# A nanobody against bacterial ribosomal protein uL18

Target, large ribosomal subunit protein uL18 from bacteria: MSLIRKKAQKTQRRVFRVRGNQFSRCEKPRITVFRSLANIYAQIIDDSTQKTLVSFSSLNLEKVQGDKKEVAKLVGLQLGKLAVEKAIKEVFFDRGRYKYHGRVKALADGLREAGLNF

Starting nanobody (VHH): QVQLQESGGGLVQPGGSLRLSCTASESLSSFLVVGWYRQISGKERELVARIWIGLPRIDYSDSVKGRFTITRDNTKNTVYLQMNSLKRGDTAVYYCNAIMMEGTRELDIWGQGTQVTVSS

Predicted starting complex, target first:
């Protein structure tokens, strides 16, 4: 048995193990957030398929203006409504590198008010 | 399709009061904002008052602050504009407006308008 075959077999098992963990952890869709100086964007992702299930951006709110926290809460409310329409209720909030306050917290508050649990 | 039905316009003397109603064909929770605009003859439509759904925020134009009050009744899908201390300059067609989302697209919904005339 060559070393090359053993390496390939080991690589295959690691891939299966990672996918197995992703399936177990992907029972909950994941909320991701992106924030710029002017805008906030969020999406809900199925990690097992890496598909975006729903998304919403402050850029979608052209006629509705407010301060940045107010807009962030509206983004959360609208994203949450889209999610509930697709029977998505239990999610994981992945704040990434952002701290959980300010606009990110406002977005999360909107998501919870729309009916998401996390 | 979503509709807004206005009522309560009419003729009133200066200093008088009127209450406008705007009834939506679906729940107010479907909207981002609901409010009132007016068009004074020869001018563009201008914001009068609006109430934000989901935020504790109400906006009034400076010309109506302290005289007009916007409220809502969620059980009736209705937004009200109480207009007190009316002035001749308040004479206009008053329109109900709502903004909602269809997916990620903003929809801008208007009523047909109701005439308010303030005349001695």
């Amino acid at each position: 048995m060559s070393l090359i075959r053993k390496k390939a077999q080991k690589t295959q098992r690691r891939v299966f193990r990672v996918r197995g963990n992703q399936f177990s952890r992907c029972e909950k869709p994941r909320i991701t957030v992106f924030r710029s100086l002017a805008n906030i964007y969020a999406q809900i992702i199925d990690d097992s398929t890496q598909k975006t299930l729903v998304s919403f951006s402050s850029l979608n709110l052209e006629k509705v203006q407010g301060d940045k926290k107010e807009v962030a809460k509206l983004v959360g409310l609208q994203l949450g409504k889209l999610a509930v329409e697709k029977a998505i209720k239990e999610v994981f909030f992945d704040r990434g590198r952002y701290k959980y306050h300010g606009r990110v917290k406002a977005l999360a508050d909107g998501l919870r008010e729309a009916g998401l649990n996390f | 399709q979503v509709q807004l039905q206005e009522s309560g316009g009419g003729l009133v003397q200066p200093g008088g009061s009127l209450r406008l109603s705007c009834t939506a064909s679906e729940s107010l929770s479907s909207f981002l904002v609901v409010g009132w605009y007016r068009q004074i003859s020869g001018k563009e439509r201008e914001l009068v008052a609006r109430i934000w759904i989901g935020l504790p925020r109400i906006d009034y134009s400076d010309s109506v602050k302290g005289r007009f009050t916007i409220t809502r009744d969620n059980t009736k899908n209705t937004v009200y504009l109480q207009m007190n201390s009316l002035k001749r300059g308040d004479t206009a067609v008053y329109y109900c407006n709502a903004i909602m989302m269809e997916g990620t697209r903003e929809l801008d919904i208007w009523g047909q308008g109701t005439q308010v005339t303030v005349s001695s």

The site on the target comprised a short stretch of strand (S55, F56), a loop running from L61 to D67, and the helical residues N60, E70, K73, L74, L77, Q78, K81, L82 and E113. The starting nanobody met the helix around target L74 with CDR1 and CDR2, while CDR3 lay along the loop and reached target F56. Both chains are numbered sequentially, so nanobody positions follow no antibody scheme.

All structures and binding effects were computed rather than measured, and they may be mistaken. Each variant was built from and compared with the incumbent, the leading design at that point.

## CDR2 and the face around target F56

R57H replaced a CDR2 arginine that formed a salt bridge with target E70 and a hydrogen bond to the backbone of target Q65. The variant's affinity was estimated to be lower than that of the starting design. No reliable bound arrangement emerged, so its contacts could not be read. Histidine is shorter than arginine and mostly neutral, which probably made it a poor partner for the glutamate.

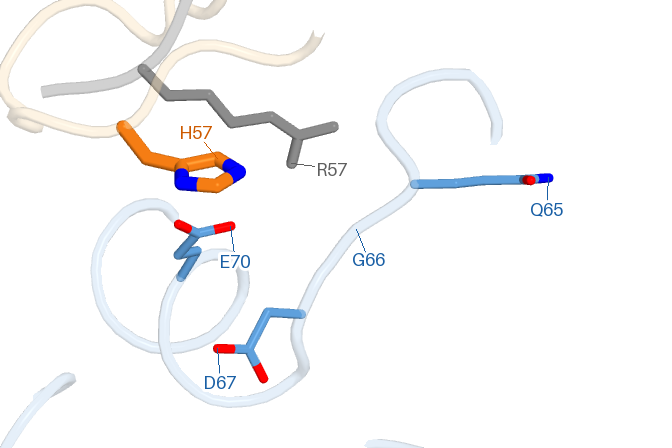
R57H near target Q65, G66, D67 and E70, with the old side chain gray, the new one orange and target residues blue, as in every close-up. Throughout, dashed lines are the polar contacts of just the one model drawn; some don't hold up in repeat predictions, and the text doesn't count them.

G54Y put an aromatic side chain on a CDR2 glycine whose backbone hydrogen-bonded to target K73. By prediction, the mutant should bind more avidly than the incumbent. The tyrosine kept that bond, rested against target L77 and K81, and hydrogen-bonded to K81, although binder L32 let go of target V64 and binder M101 of target N60. The ring apparently covered helix surface that glycine could not reach. This variant became the incumbent.

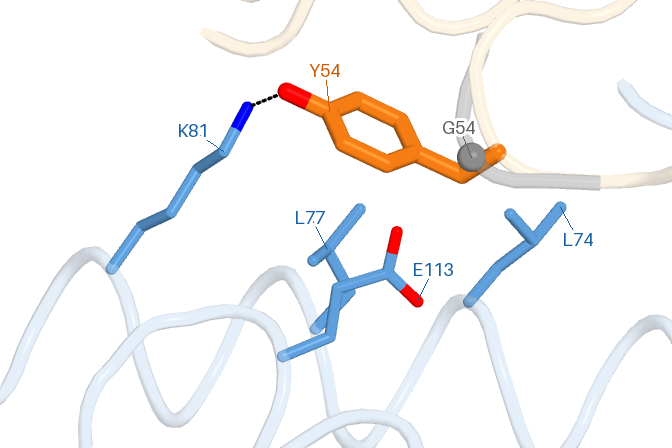
G54Y beside target L74, L77, K81 and E113.

S30G and T104E were made together. In CDR1, S30 had only grazed target K81, while in CDR3, T104 sat against target F56 and N60. On a quick computed pass, the pair seemed to hurt binding. G30 still grazed K81, but E104 merely brushed target S55, F56 and N60. A carboxylate may have suited the aromatic surface less well than threonine, or glycine may have loosened CDR1; the two effects were not separated.

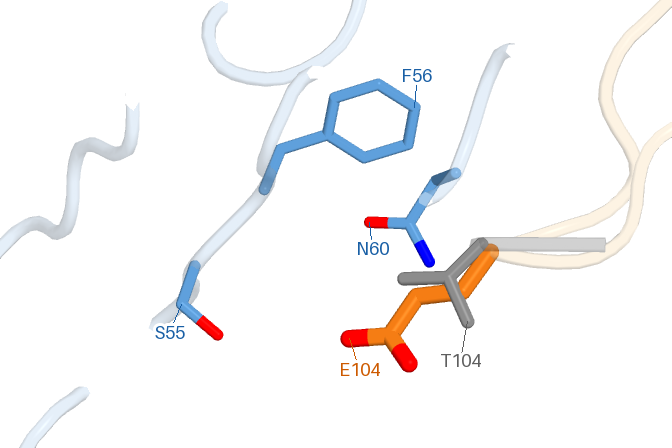
T104E with target S55, F56 and N60.

M101F exchanged a CDR3 methionine that leaned on target F56 and Q78. The predicted effect on affinity was beneficial. Phenylalanine retained both partners and added target N60 and L61. Nearby, binder L32 gained contact with target L74, and binder E106 moved off L61. A broad, rigid ring likely filled this largely nonpolar spot better than a flexible chain. M101F was carried forward alongside G54Y.

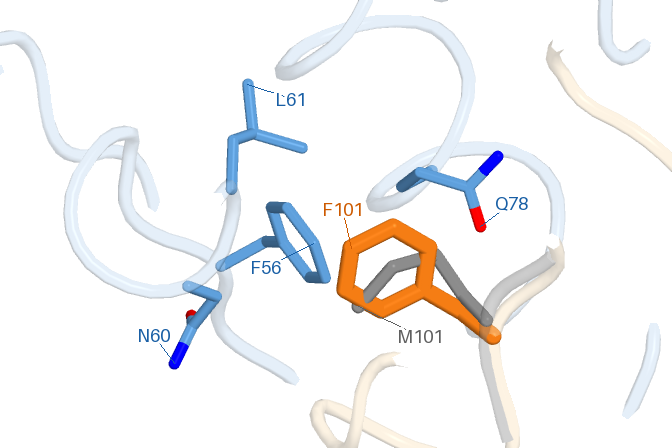
M101F among target F56, N60, L61 and Q78.

## The target loop at K63 to Q65

W52Y altered a CDR2 tryptophan that lay against target V64. Put simply, the edit was predicted to leave the binder sticking just as before. The tyrosine only skimmed target V64 and Q65, but binder V33 now met V64, perhaps making up for the smaller ring. The incumbent kept W52.

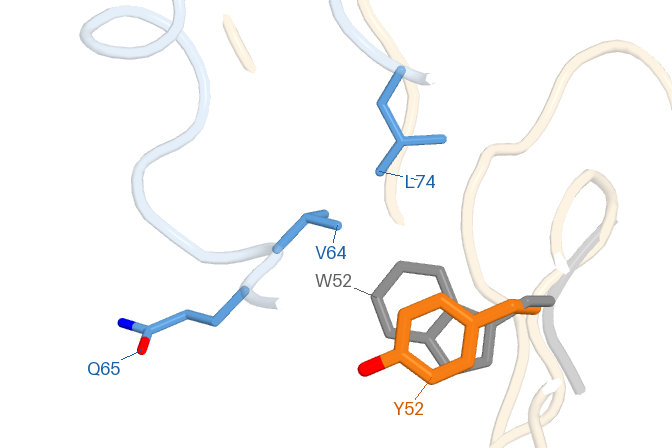
W52Y next to target V64, Q65 and L74.

W52Y was then paired with D108S. Besides the tryptophan on target V64, this removed a CDR3 aspartate that rested on target K63 and formed a salt bridge with it. Affinity was estimated to be close to the incumbent's. S108 still touched K63 without the charge pairing, Y52 hydrogen-bonded to the backbone of target Q65, binder R50 bonded to the backbone of K63, and binder V33 again met V64. These additions may have offset the missing salt bridge. Neither edit was adopted.

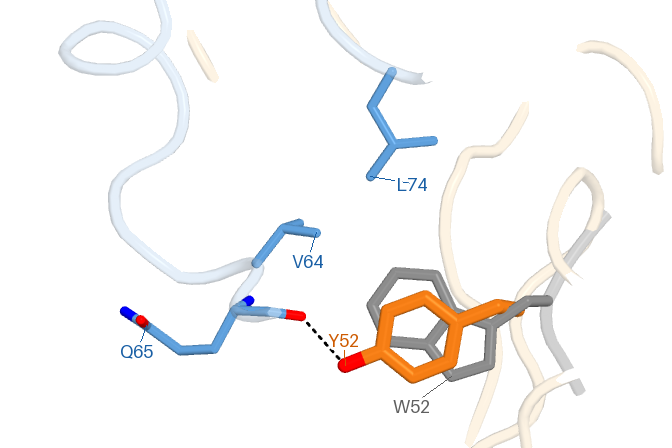
W52Y in the double variant, with target V64, Q65 and L74.

## The face around target F56 and the neighboring helix

F101E placed an acid where the binder's phenylalanine had nestled among target F56, N60, L61 and Q78. The mutant was expected to bind far less avidly than the incumbent. Its position on the target could not be modelled with confidence. The likely cause was the loss of the ring together with the cost of stripping water from a charge on a mostly nonpolar surface.

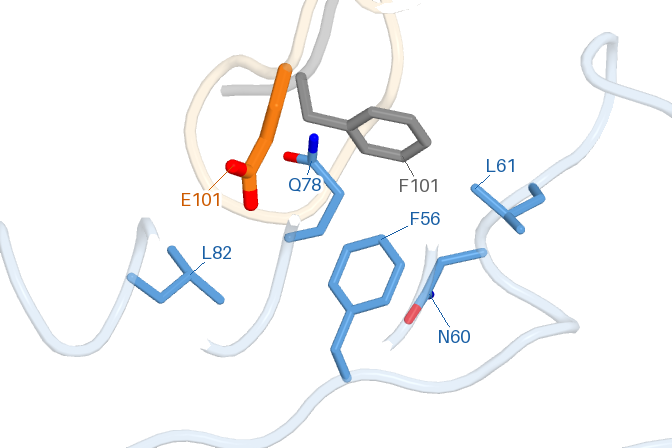
F101E overlaid on the incumbent's pose, with target F56, N60, L61, Q78 and L82.

F101L substituted a smaller aliphatic side chain for the same ring on target F56, N60, L61 and Q78. In the model, it seemed to hurt binding. Leucine held on to all but N60. Binder L32 lost target L74 and Q78, and binder Y54 lost a contact it had acquired with target E113. In exchange, the backbone of binder G103 bonded to Q78 and binder E106 returned to L61. Since methionine had also trailed phenylalanine, hydrophobicity alone appeared insufficient, and the ring's size or flatness probably mattered.

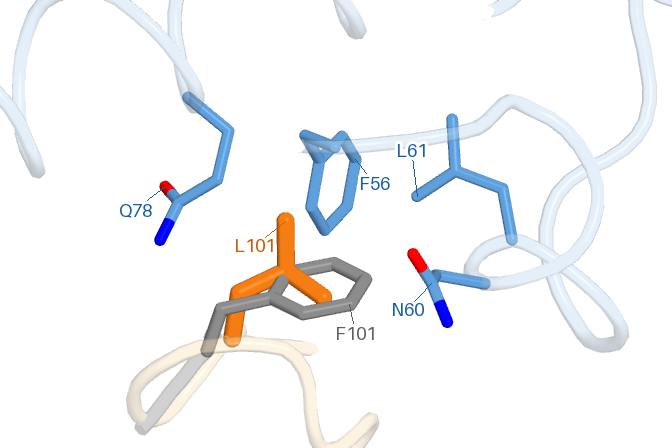
F101L against target F56, N60, L61 and Q78.

S29A and Y54S came as a pair. The backbone of binder S29 had hydrogen-bonded to target K81, while binder Y54 lay on target L77 and E113, bonded to K81, and reached target K73 through its backbone. The computed effect on affinity was detrimental. Both backbone bonds survived and S54 hydrogen-bonded to E113, but position 54 no longer engaged L77 or K81. Loss of the ring was the likelier explanation, consistent with the earlier glycine comparison, though S29A could have contributed.

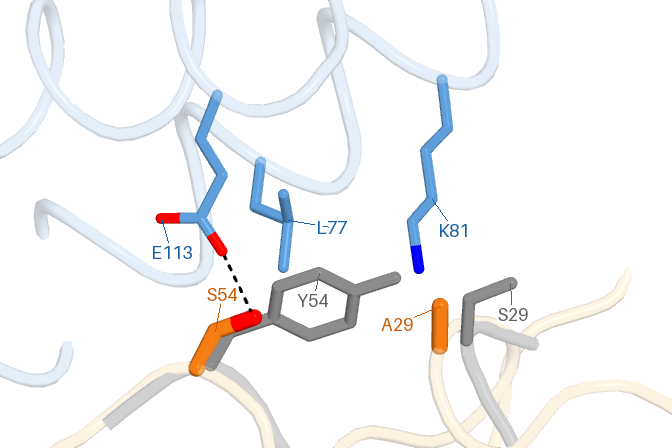
Y54S and S29A, with target L77, K81 and E113.

R57S shortened the binder arginine that paired with target E70 and bonded to the backbone of target Q65. The prediction was that this binder would stick much less tightly. As with histidine, no trustworthy complex was obtained. Serine offered neither reach nor charge, which suggested that this edge of the site needed one or both.

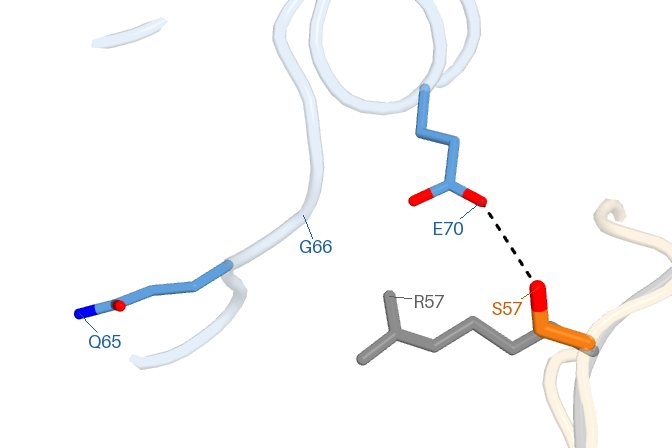
R57S near target Q65, G66 and E70.

F101L and D108S were combined, changing both the ring on target F56, N60, L61 and Q78 and the aspartate paired with target K63. Affinity was estimated to be far lower than the incumbent's. The contact changes seen with F101L alone recurred, and S108 touched K63 without a salt bridge, while binder E106 gained a bond to the backbone of target V64. The drop exceeded that for F101L alone, suggesting that the aspartate mattered in this setting.

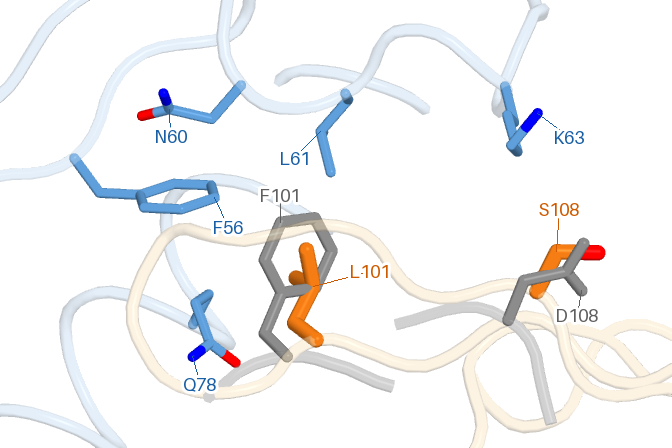
F101L and D108S with target F56, N60, L61, K63 and Q78.

## CDR1, CDR2 and the stretch from target Q65 to Q78

L32Y and W52Y were introduced together. The CDR1 leucine had contacted target L74 and Q78, and the CDR2 tryptophan target V64. The modelled mutant should bind more avidly than the incumbent. Y32 spread across target L74, L77 and Q78 and hydrogen-bonded to both the side chain and the backbone of Q78. Y52 settled against target Q65 and bonded to its backbone.

Elsewhere in the binder, V33 met target V64, R50 bonded to target Q65, and the G103 backbone bonded to target Q78. Binder Y54 gave up target E113, binder R57 the Q65 backbone, and binder F101 target N60. Because W52Y alone had been neutral, the gain probably came from Y32, whose ring and hydroxyl suited a helix face mixing leucines with glutamine, although the tyrosines may have cooperated. Both edits entered the incumbent.

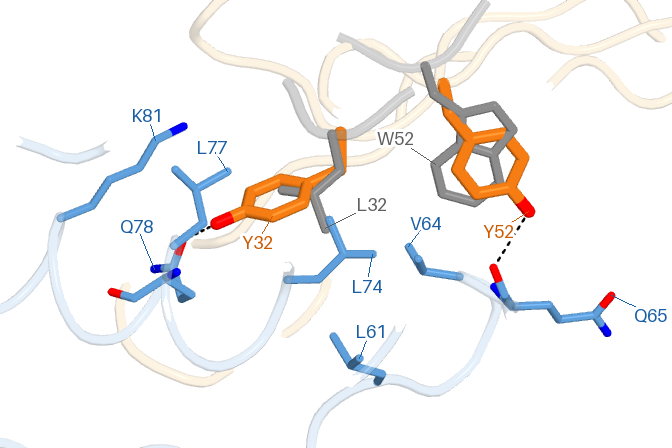
L32Y and W52Y with target L61, V64, Q65, L74, L77, Q78 and K81.

R57K changed the binder arginine, whose remaining contact was the salt bridge with target E70. By calculation, the edit seemed binding-neutral. Lysine made only glancing contact with target Q65 and E70. Set beside histidine and serine, which were tried in earlier backgrounds, this suggested that a long, positive side chain mattered more than a precise salt bridge. R57 stayed.

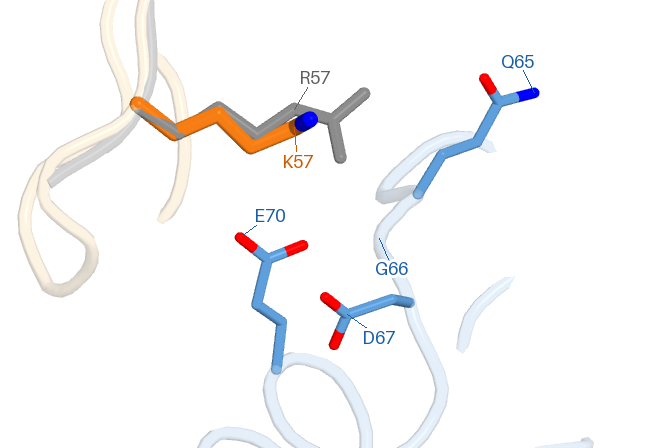
R57K beside target Q65, G66, D67 and E70.

## CDR3 along the target loop and helix

E106T replaced a CDR3 glutamate that lay along target E62 and K63 and hydrogen-bonded to the backbone of target E62, K63 and V64, despite the like charge of E62. The expected effect on affinity was strongly detrimental. Threonine retained only contact with K63, and binder Y52 picked up V64. The glutamate had probably anchored the loop by accepting bonds from its backbone amides, a role that outweighed any repulsion and that threonine was too short to fill.

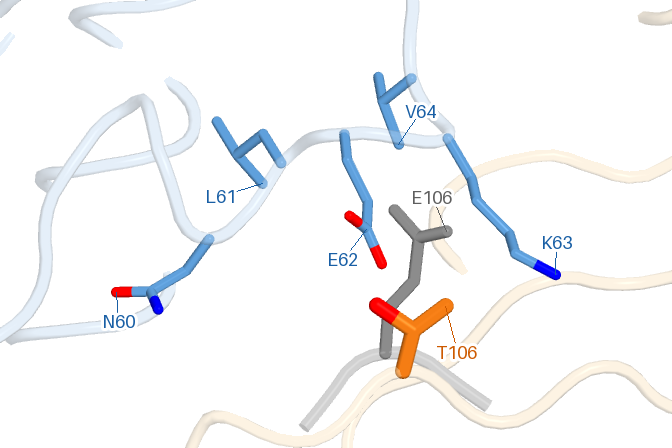
E106T along target N60, L61, E62, K63 and V64.

D108S was next made on its own, removing the binder aspartate that lay against target K63 in a salt bridge. Put simply, the binder was predicted to stick far less tightly. Serine scarcely reached K63. Binder R50, Y52 and E106 lost their bonds to target Q65, the Q65 backbone and the V64 backbone respectively, while binder R57 regained the Q65 backbone. The salt bridge may have steadied this whole network. Its value evidently depended on context, since the edit had been tolerated with W52Y before Y32 was present.

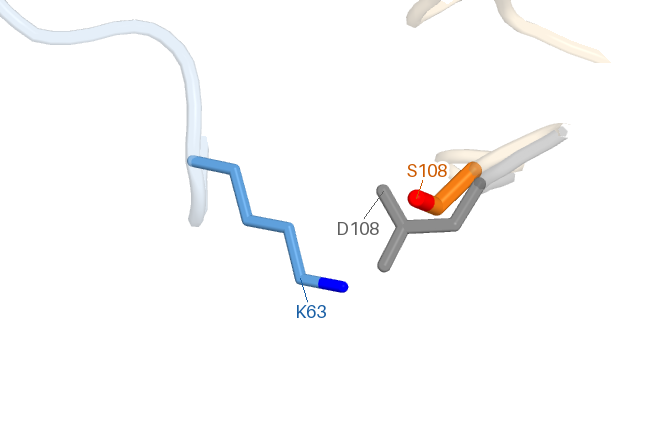
D108S next to target K63.

G103A added a methyl group to a CDR3 glycine whose backbone bonded to target Q78. The variant's affinity was estimated to be lower than the incumbent's. That bond persisted; binder R50 lost target Q65, while binder R57 regained the Q65 backbone and binder F101 regained target N60. These shifts did not clearly explain the result. The loop may have needed glycine's conformational freedom or small size.

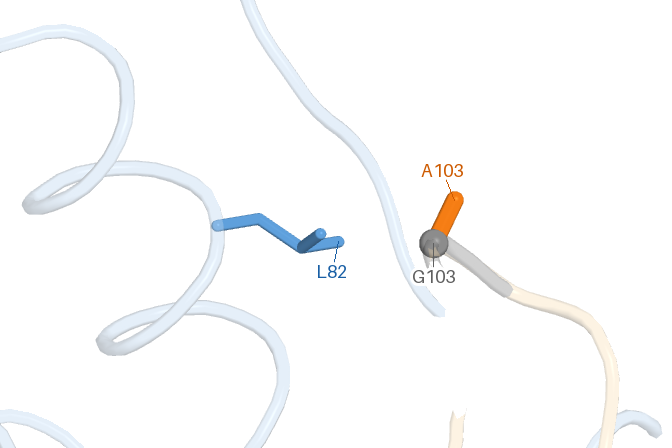
G103A near target L82.

F101K put a lysine in place of the binder ring seated on target F56, L61 and Q78. The mutant was predicted to bind far less avidly than the incumbent, and no dependable binding geometry was found. Together with the glutamate result, this implied that the spot rejected charge of either sign.

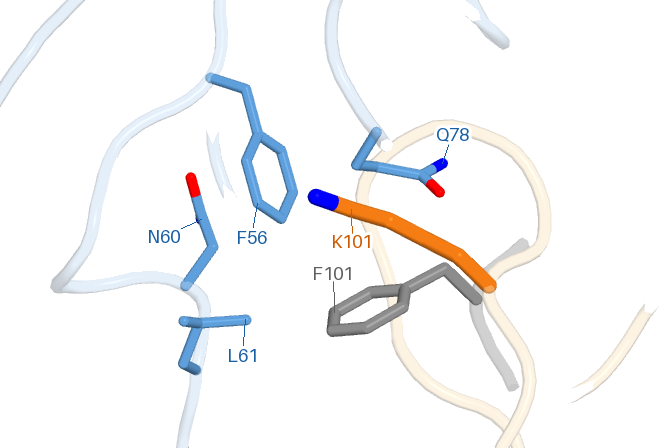
F101K overlaid on the incumbent's pose, with target F56, N60, L61 and Q78.

## The resulting interface

The best design overall was the L32Y and W52Y variant, which also carried G54Y and M101F. It was predicted to bind far better than the starting nanobody, and its interface was modelled with confidence.

Final sequence: QVQLQESGGGLVQPGGSLRLSCTASESLSSFYVVGWYRQISGKERELVARIYIYLPRIDYSDSVKGRFTITRDNTKNTVYLQMNSLKRGDTAVYYCNAIMFEGTRELDIWGQGTQVTVSS

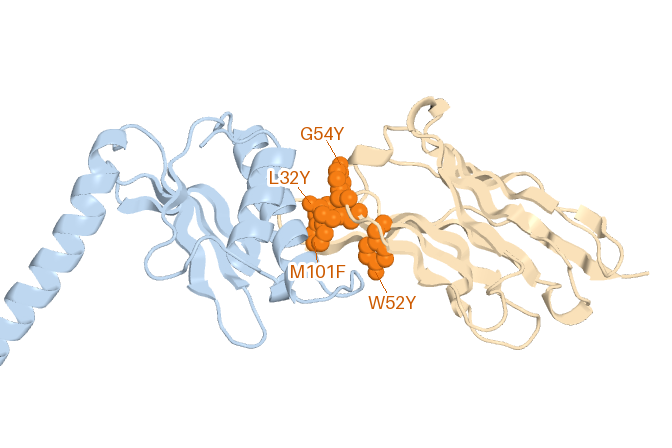
The whole final complex, with the target pale blue, the binder pale orange and the side chains that differ from the start as orange spheres.

The predictions favored aromatic side chains over the target's nonpolar patches: phenylalanine at binder 101 against target F56 and L61, and tyrosines at binder 32 and 54, covering target L74 and L77 while hydrogen-bonding to target Q78 and K81. Binder 52 accepted tryptophan or tyrosine. Around these, the models favored glutamate at binder 106 for the target loop's backbone, aspartate at binder 108 for target K63, and arginine or lysine at binder 57 near target E70.

The predictions argued most strongly against a charge at binder 101 and against short, neutral side chains at binder 57, 106 and, in the final background, 108. They also disfavored an aliphatic residue at binder 101 and alanine in place of binder G103. With less certainty, because those edits came in pairs, they advised against shrinking binder Y54 or putting an acid at binder 104 beside target F56.